# Shaping an antibody against ribosomal protein uS10

This site on small ribosomal subunit protein uS10 from Nitrosopumilus maritimus poses a mixed chemical problem. Nonpolar side chains lie among acidic and basic ones across a helix, strands and loops, so an antibody Fv must cover oily surface without burying charges unpaired.

Target: MTQTARVKLTSTSLPKLDGVCGEIMGIGKKTGVKVKGPTPLPVKRLHVATRKSPCGNGTETYEKWEMKMHRRIININADDKAIRQLMRLKIPDDVYIELSLT

Starting Fv: VH: EVQLVESGGGLVQPGGSLRLSCAASGFFFKFFFMNWVRQAPGKGLEWVGEILNRYLDATTHYAESVKGRFTISRDDSKNSLYLQMNSLKTEDTAVYYCARFNRSKYIIYTDDGYEDPWGQGTTVTVSS VL: DIVMTQTPLSLSVTPGQPASISCKSSQSLEGPFYKNLLNWVLQKPGQSPQRLIYEASKRSSGVPDRFSGSGSGTDFTLKISRVEAEDVGVYYCMQSKSLATFGQGTKLEIK

Predicted complex (target, then binder):
């Protein structure tokens, strides 16, 4: 069975995101498989609402934070060797990886 | 279509053994983590254990209630998941389900579904 | 182990009326990027479990939009805006942040 692994990466840290992307591109070179990307996707904005004051007399105020979530797509023609290396990547806590097979 | 079908349940005396099977179809079984979940009569769902994929060495983890007595294995060439149950107790009486779901660190899915499929279950009865 | 506590354990609802089920976890279920790793699972009478909600608020394919999930951290809620006869069964919350654990279940009945 031939399959393409689509790797979607998301992070608020561009250096860590680009670092992980580089490791994935390196897996392609080591295993001799075709790799397309990294392709940037539109930045996703994450809104986090926190209470600014625990108790205002009769009023609640909220502080809104916006985080920019940078995204990349890498497509890899997967074989067992490449997939094994992908699954064993050491991923920083602030980088999120989704793996899809087609 | 994604399907999971359990088999191998039956009646067994305390101290006996049974081996359950789960046949998988409709997805790339070898990439997915698999789980066993059981439900005692009139009770809620209880996780029994998991097995990771072969790229993570098919590592297994078990609930404390079954550790040392139950062994999960998989055969990726047959798209099959197994549960070997030894030293069975009356408390092990339940419907046993296989299920495909992941933990937060490892998200694996196909583009054809966001399913976490469950099988129909197979009944294990442990009594004298 | 992350302990999941559901309330109520039983719920009897008149058809067409709303229903609400609470699930509390012993630890935060927040994962990367504020994803809450909480699922809602329904077991209809005589059937195997099926996932309704994942990531606290996302409906699985084929789940009617009268089902909605909300919450974050340790407190989660499943709401049914208009209960129908087909909604009877036992609802479980399940966490997937660590080794899976389930709430006790909430039995939904029609009155």
């Amino acid at each position: 069975m031939t399959q393409t692994a689509r790797v979607k990466l998301t992070s608020t840290s561009l250096p860590k995101l680009d670092g992980v992307c580089g490791e994935i591109m390196g897996i392609g070179k080591k295993t001799g498989v075709k790799v397309k990307g990294p392709t940037p996707l539109p930045v996703k904005r994450l809104h986090v609402a926190t209470r600014k004051s625990p108790c205002g007399n009769g009023t609640e105020t909220y502080e809104k934070w916006e985080m920019k979530m940078h995204r990349r797509i890498i497509n890899i023609n997967a074989d067992d060797k490449a997939i094994r290396q992908l699954m064993r990547l050491k991923i920083p806590d602030d980088v999120y990886i989704e793996l899809s097979l087609t | 279509e994604v399907q999971l079908v359990e088999s191998g349940g039956g009646l067994v005396q305390p101290g006996g053994s049974l081996r359950l099977s789960c046949a998988a179809s409709g997805f790339f079984f070898k990439f997915f983590f698999m789980n066993w979940v059981r439900q005692a009569p009139g009770k809620g769902l209880e996780w029994v254990g998991e097995i990771l994929n072969r790229y993570l060495d098919a590592t297994t983890h078990y609930a404390e209630s079954v550790k040392g007595r139950f062994t999960i294995s998989r055969d990726d060439s047959k798209n099959s998941l197994y549960l070997q149950m030894n030293s069975l107790k009356t408390e092990d009486t339940a419907v046993y389900y296989c299920a495909r779901f992941n933990r937060s660190k490892y998200i694996i899915y196909t583009d054809d579904g966001y399913e976490d499929p469950w099988g129909q279950g197979t009944t294990v009865t442990v009594s004298s | 182990d992350i302990v999941m506590t559901q309330t109520p354990l039983s719920l009897s609802v008149t058809p067409g009326q709303p229903a609400s089920i609470s699930c509390k976890s012993s630890q935060s279920l927040e994962g990367p990027f504020y994803k809450n790793l909480l699922n809602w699972v329904l077991q209809k009478p005589g059937q195997s479990p099926q996932r309704l909600i994942y990531e606290a608020s996302k409906r699985s394919s084929g789940v009617p939009d009268r089902f909605s999930g909300s919450g974050s951290g340790t407190d989660f809620t499943l709401k049914i805006s208009r209960v129908e006869a087909e909604d009877v069964g036992v609802y479980y919350c399940m966490q997937s942040k660590s080794l899976a654990t389930f709430g006790q279940g909430t039995k939904l009945e029609i009155k």

The structures and binding effects described here, however plausible, are computed rather than measured. H: and L: mark the binder's heavy and light chains, unprefixed residues belong to the target, and numbering is sequential along each chain.

## Mutant 1: H:I108Q and H:Y109V

According to the prediction, H:I108Q with H:Y109V makes the binder better at holding the target. In CDR-H3, H:I108 only grazes M87 and L99, whereas glutamine lies against Y96 and E98 and forms backbone hydrogen bonds with I97 and L99. H:V109 trades the tyrosine's backbone bonds for nonpolar contact with M87 and L101, while H:T110 now bonds to L101. The loop seems to fit the target strand better, and this mutant becomes the running best.

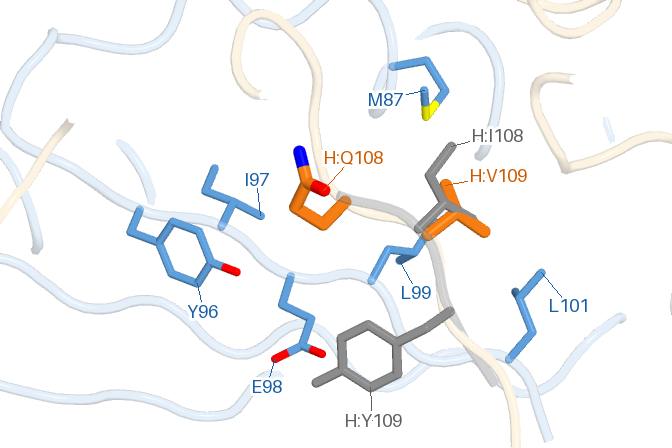
H:I108Q and H:Y109V near M87, Y96 and L99, with the old binder overlaid on the new pose (old side chains gray, new orange, target blue). Throughout, dashed lines are the polar contacts of just the one model drawn; the text counts only contacts that most of the models share.

## Mutant 2: H:R54K

Predicted affinity following H:R54K turns out essentially unchanged. In CDR-H2, arginine only brushes D80 and R84, while lysine forms a salt bridge with D80. An exposed ion pair may barely repay the cost of shedding water. Arginine stays.

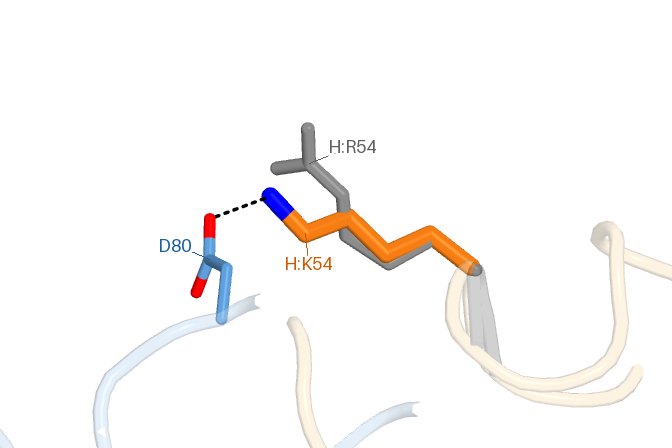
H:R54K beside D80.

## Mutant 3: H:N53Y and H:T110V

With H:N53Y and H:T110V included, the binder is expected to underperform the running best. H:N53 hardly reaches M87, whereas tyrosine rests on it and hydrogen-bonds to its backbone. However, H:V110 lacks threonine's backbone bond to L101, H:K30 loses its salt bridge with D80, and H:R54 approaches the like-charged R84. These costs may outweigh the gain, and the pair is dropped.

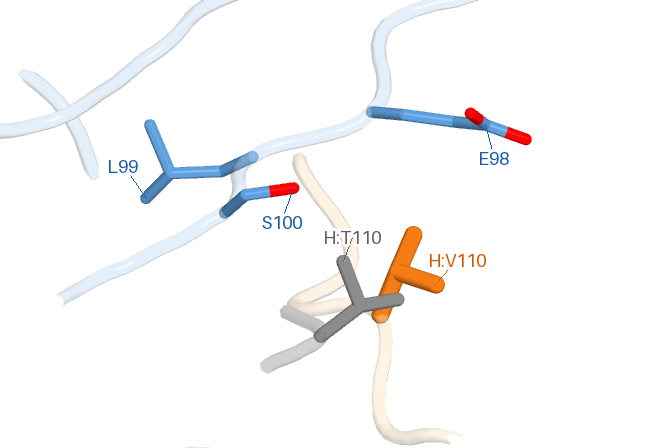
H:T110V beside E98, L99 and S100.

## Mutant 4: H:N53W and L:F33L

H:N53W with L:F33L is predicted to loosen the binder's hold. Tryptophan adds contact with M87, but H:R54 again nears R84. In CDR-L1, L:F33 spans T10 to T12, M69 and D94 to Y96, while leucine reaches only T10 and Y96. Either substitution could be responsible, and neither is kept.

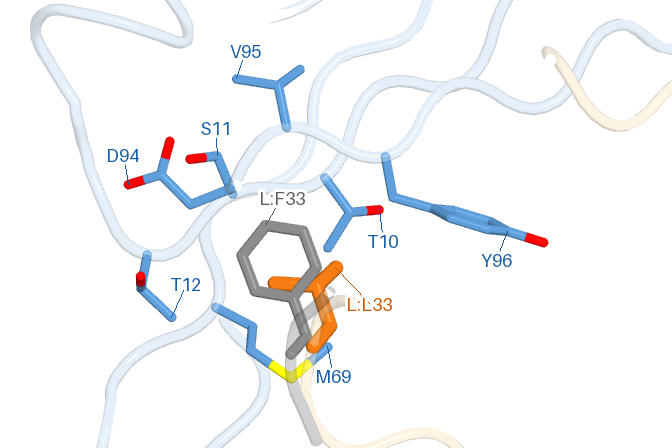
L:F33L near T10, M69 and Y96.

## Mutant 5: H:Y55M and H:D57Q

Computed affinity following H:Y55M and H:D57Q turns out far lower. In the running best, H:Y55 lies along the helix at D80, I83, R84 and M87, and H:D57 forms salt bridges with R84 and R88. Removing both ring and charge plausibly undermines this anchor, but the mutant cannot be placed reliably, so its contacts are unknown. It is discarded.

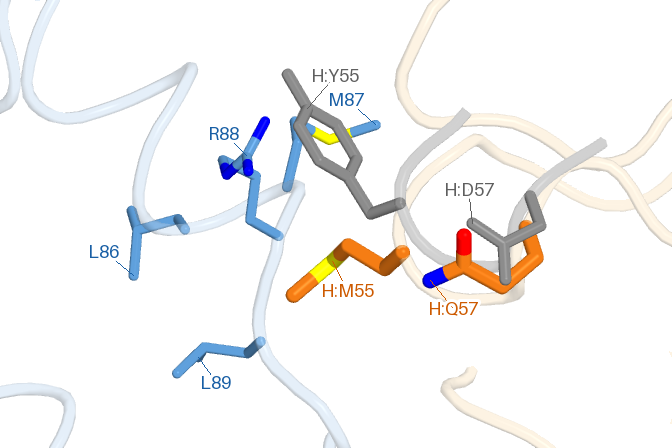
H:Y55M and H:D57Q near M87 and R88, with the old binder overlaid on the new pose.

## Mutant 6: H:Q108F and H:T110W

Carrying H:Q108F and H:T110W, the binder is predicted to track the running best closely. Both positions keep backbone bonds to L99, but neither ring reproduces the earlier packing against Y96 or E98. The extra bulk apparently adds little and is not retained.

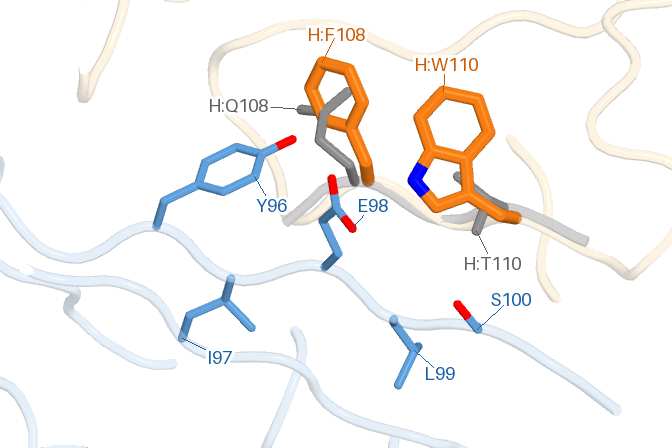
H:Q108F and H:T110W along Y96 to S100.

## Mutant 7: H:T110V

According to the prediction, H:T110V alone improves the binder's hold. Valine keeps the backbone bond to L99 and exchanges contacts with E98 and L101 for one with S100. Replacing a hydroxyl with a methyl preserves a branched shape that may suit strand pairing. This becomes the running best, and it points to H:N53Y as the liability in mutant 3.

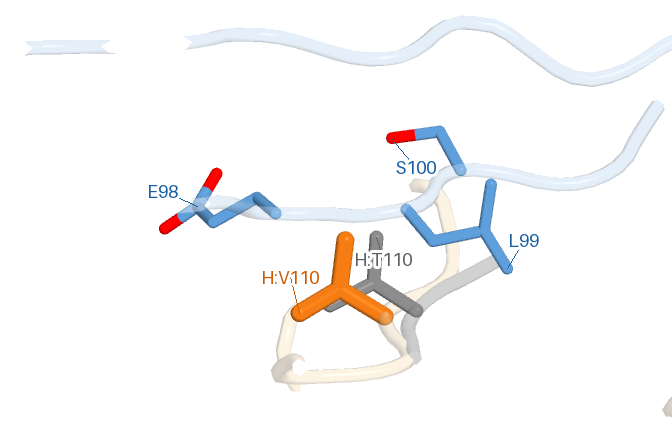
H:T110V alongside E98, L99 and S100.

## Mutant 8: H:R54K and H:Y55F

Modelled affinity after H:R54K and H:Y55F is about the same. Lysine preserves the salt bridge that arginine now makes with D80. Phenylalanine loses tyrosine's hydrogen bond to D80 but covers the same helix residues, suggesting that the hydroxyl is dispensable. The running best stands.

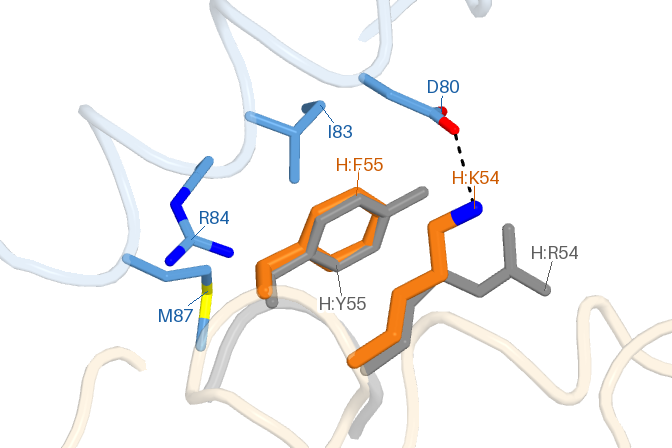
H:R54K and H:Y55F near D80, I83, R84 and M87.

## Mutant 9: H:V110M

With H:V110M, the binder is expected to roughly match the running best. Methionine contacts E98 instead of S100 and gains a backbone bond to L101, while H:Q108 loses its bond to I97. The changes may cancel, and valine stays.

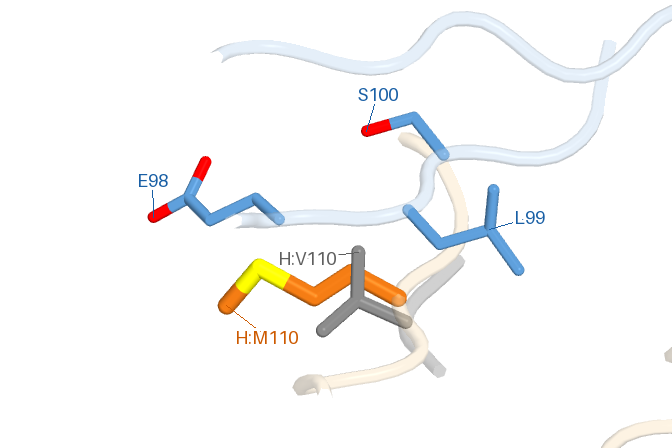
H:V110M beside E98, L99 and S100.

## Mutant 10: L:P32L and L:L37Y

L:P32L with L:L37Y is predicted to make the binder better at holding the target. Proline only skims D93, whereas leucine covers D93 to Y96, taking over D94 and V95 from L:F33. L:Y37 just reaches Y96, where L:L37 has no lasting contact. Fuller coverage of this loop may explain the gain, though neither substitution is tested alone. Both carry forward.

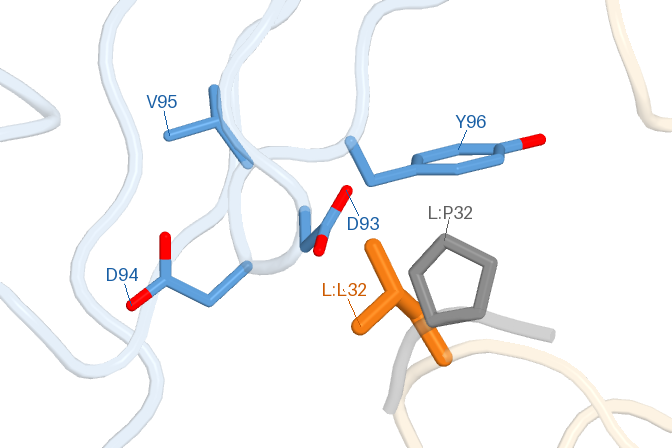
L:P32L beside D93 to Y96.

## Mutant 11: H:Y55F and H:Y106K

Predicted affinity following H:Y55F and H:Y106K turns out slightly higher. H:F55 again keeps the helix contacts without the hydrogen bond to D80. H:Y106 has no stable partner, but lysine forms a salt bridge with D93 and hydrogen-bonds to the backbones of I91 and I97. These additions plausibly help, and both substitutions join the running best.

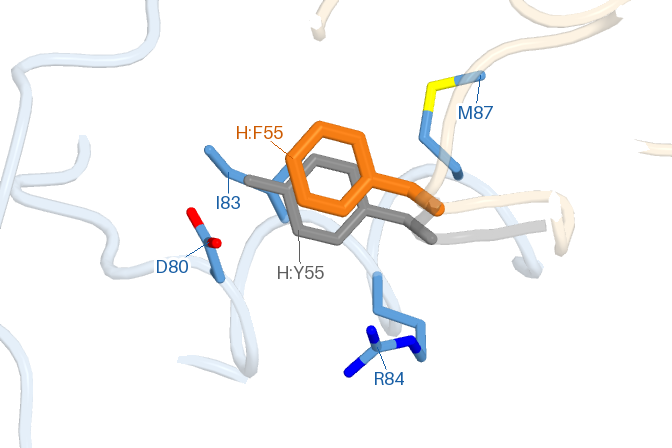
H:Y55F near D80, I83, R84 and M87.

## Mutant 12: H:R54K and L:K97Y

With H:R54K and L:K97Y included, the binder is expected to outbind the running best slightly. H:K54 pairs with D80 as arginine does, and neither L:K97 nor L:Y97 in CDR-L3 steadily touches the target. Direct contacts do not explain the gain, although L:K35 acquires a salt bridge with E98. Both substitutions are kept.

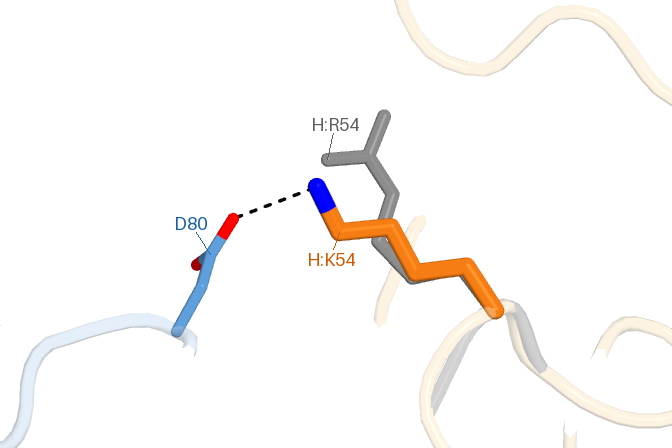
H:R54K next to D80.

## Mutant 13: H:V110I and L:F33S

According to the prediction, H:V110I with L:F33S weakens the binder's hold. Isoleucine retains valine's contacts and adds a backbone bond to L101. Serine keeps only Y96, abandoning T10 to T12 and M69. As in mutant 4, loss of the ring is a plausible cause. The pair is dropped.

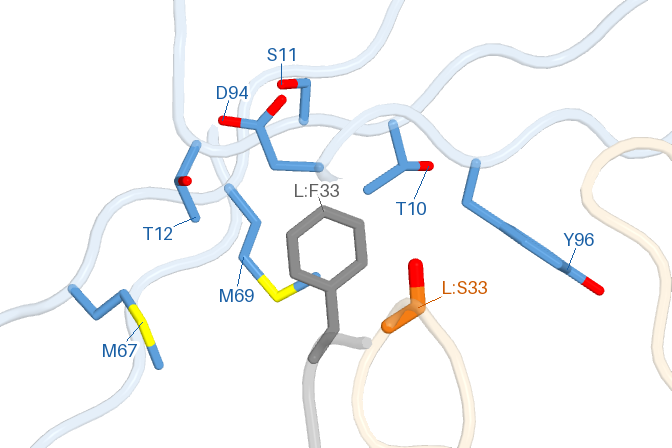
L:F33S near T10, M69 and Y96.

## Mutant 14: H:K105T and L:Y34F

Computed affinity after H:K105T and L:Y34F is lower. Threonine loses lysine's faint contact with Y96, while phenylalanine keeps M67 and adds L46. These local changes explain little, though H:F28 and H:F31 in CDR-H1 lose contacts near the target's C-terminus. Neither substitution is retained.

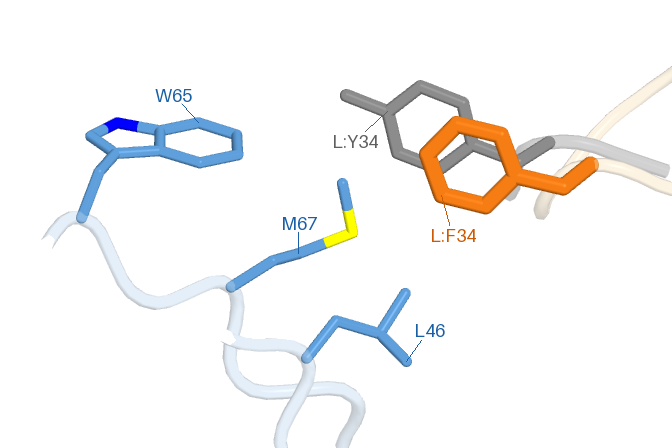
L:Y34F near L46, W65 and M67.

## Mutant 15: L:L32H and L:K35F

With L:L32H and L:K35F, the binder is predicted to fall behind the running best. Histidine trades leucine's contact with D94 for D93, hydrogen-bonding to its backbone. L:F35 keeps Y96 and adds M69 but forfeits the salt bridge with E98, which now lies near the acidic L:E55. That repulsion may contribute, and the mutant is set aside.

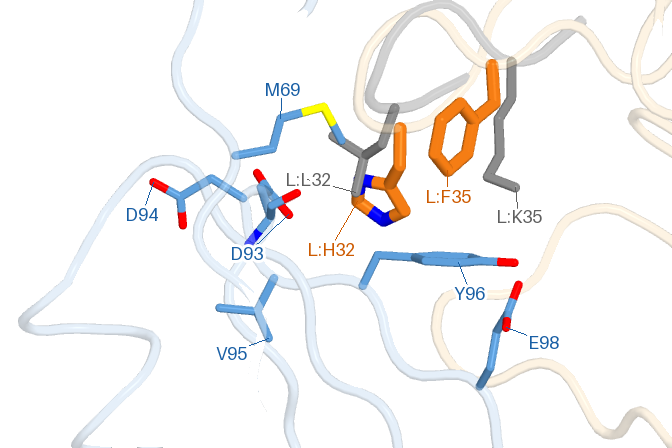
L:L32H and L:K35F near M69, D93, Y96 and E98.

## Mutant 16: H:F28W and H:Q108Y

H:F28W with H:Q108Y is predicted to make the binder far worse at holding the target. Tryptophan keeps L101 but swaps T102 for Q3, and tyrosine preserves glutamine's contacts. Elsewhere, H:F31 leaves L99 and S100, and H:K106 loses its hydrogen bond to I91. These shifts do not fully explain so large a drop. Both substitutions are discarded.

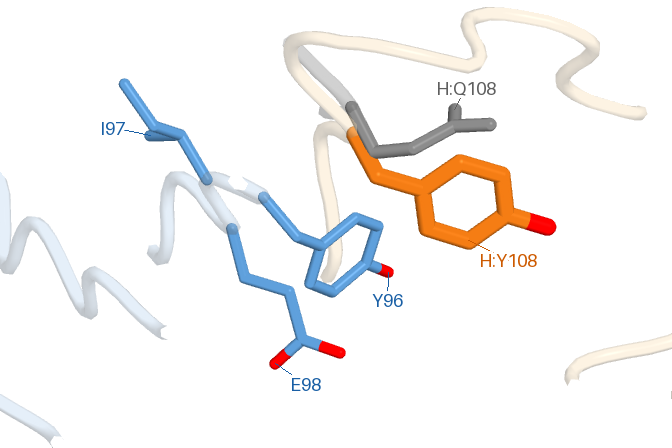
H:Q108Y beside Y96, I97 and E98.

## The resulting design

Mutant 12 is the overall best, with a confidently modelled interface and predicted binding far better than the starting design's. It carries H:R54K, H:Y55F, H:Y106K, H:I108Q, H:Y109V, H:T110V, L:P32L, L:L37Y and L:K97Y.

Final Fv: VH: EVQLVESGGGLVQPGGSLRLSCAASGFFFKFFFMNWVRQAPGKGLEWVGEILNKFLDATTHYAESVKGRFTISRDDSKNSLYLQMNSLKTEDTAVYYCARFNRSKKIQVVDDGYEDPWGQGTTVTVSS VL: DIVMTQTPLSLSVTPGQPASISCKSSQSLEGLFYKNYLNWVLQKPGQSPQRLIYEASKRSSGVPDRFSGSGSGTDFTLKISRVEAEDVGVYYCMQSYSLATFGQGTKLEIK

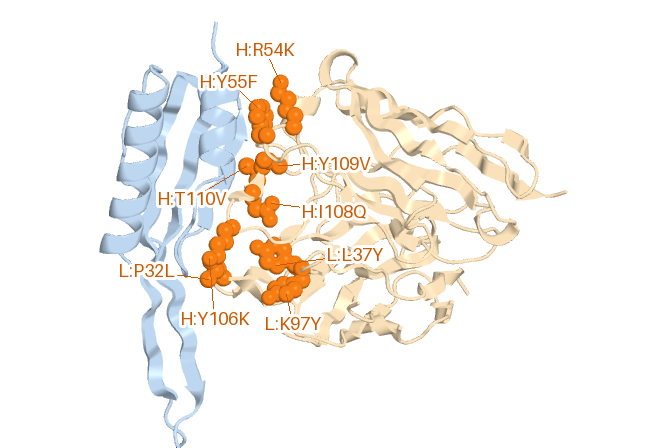
The final complex, with the target pale blue, the binder pale orange and substituted side chains as orange spheres.

## What this target wants

The predictions favor a CDR-H3 that pairs its backbone with I97 and L99, using modest side chains such as H:Q108, H:V109 and H:V110. They favor aromatic rings on either side, with H:F55 or tyrosine against the helix and L:F33 across T10 to T12, M69 and Y96, supported by the nonpolar L:L32. Complementary charges surround these contacts: H:K30 and H:K54 for D80, H:D57 for R88, H:K106 for D93 and L:K35 for E98.

The predictions discourage bulky aromatics in place of H:N53, shrinking L:F33, removing the H:D57 or L:K35 charges, and enlarging H:F28 and H:Q108 together. Because these warnings come from paired substitutions, most of the individual effects remain uncertain.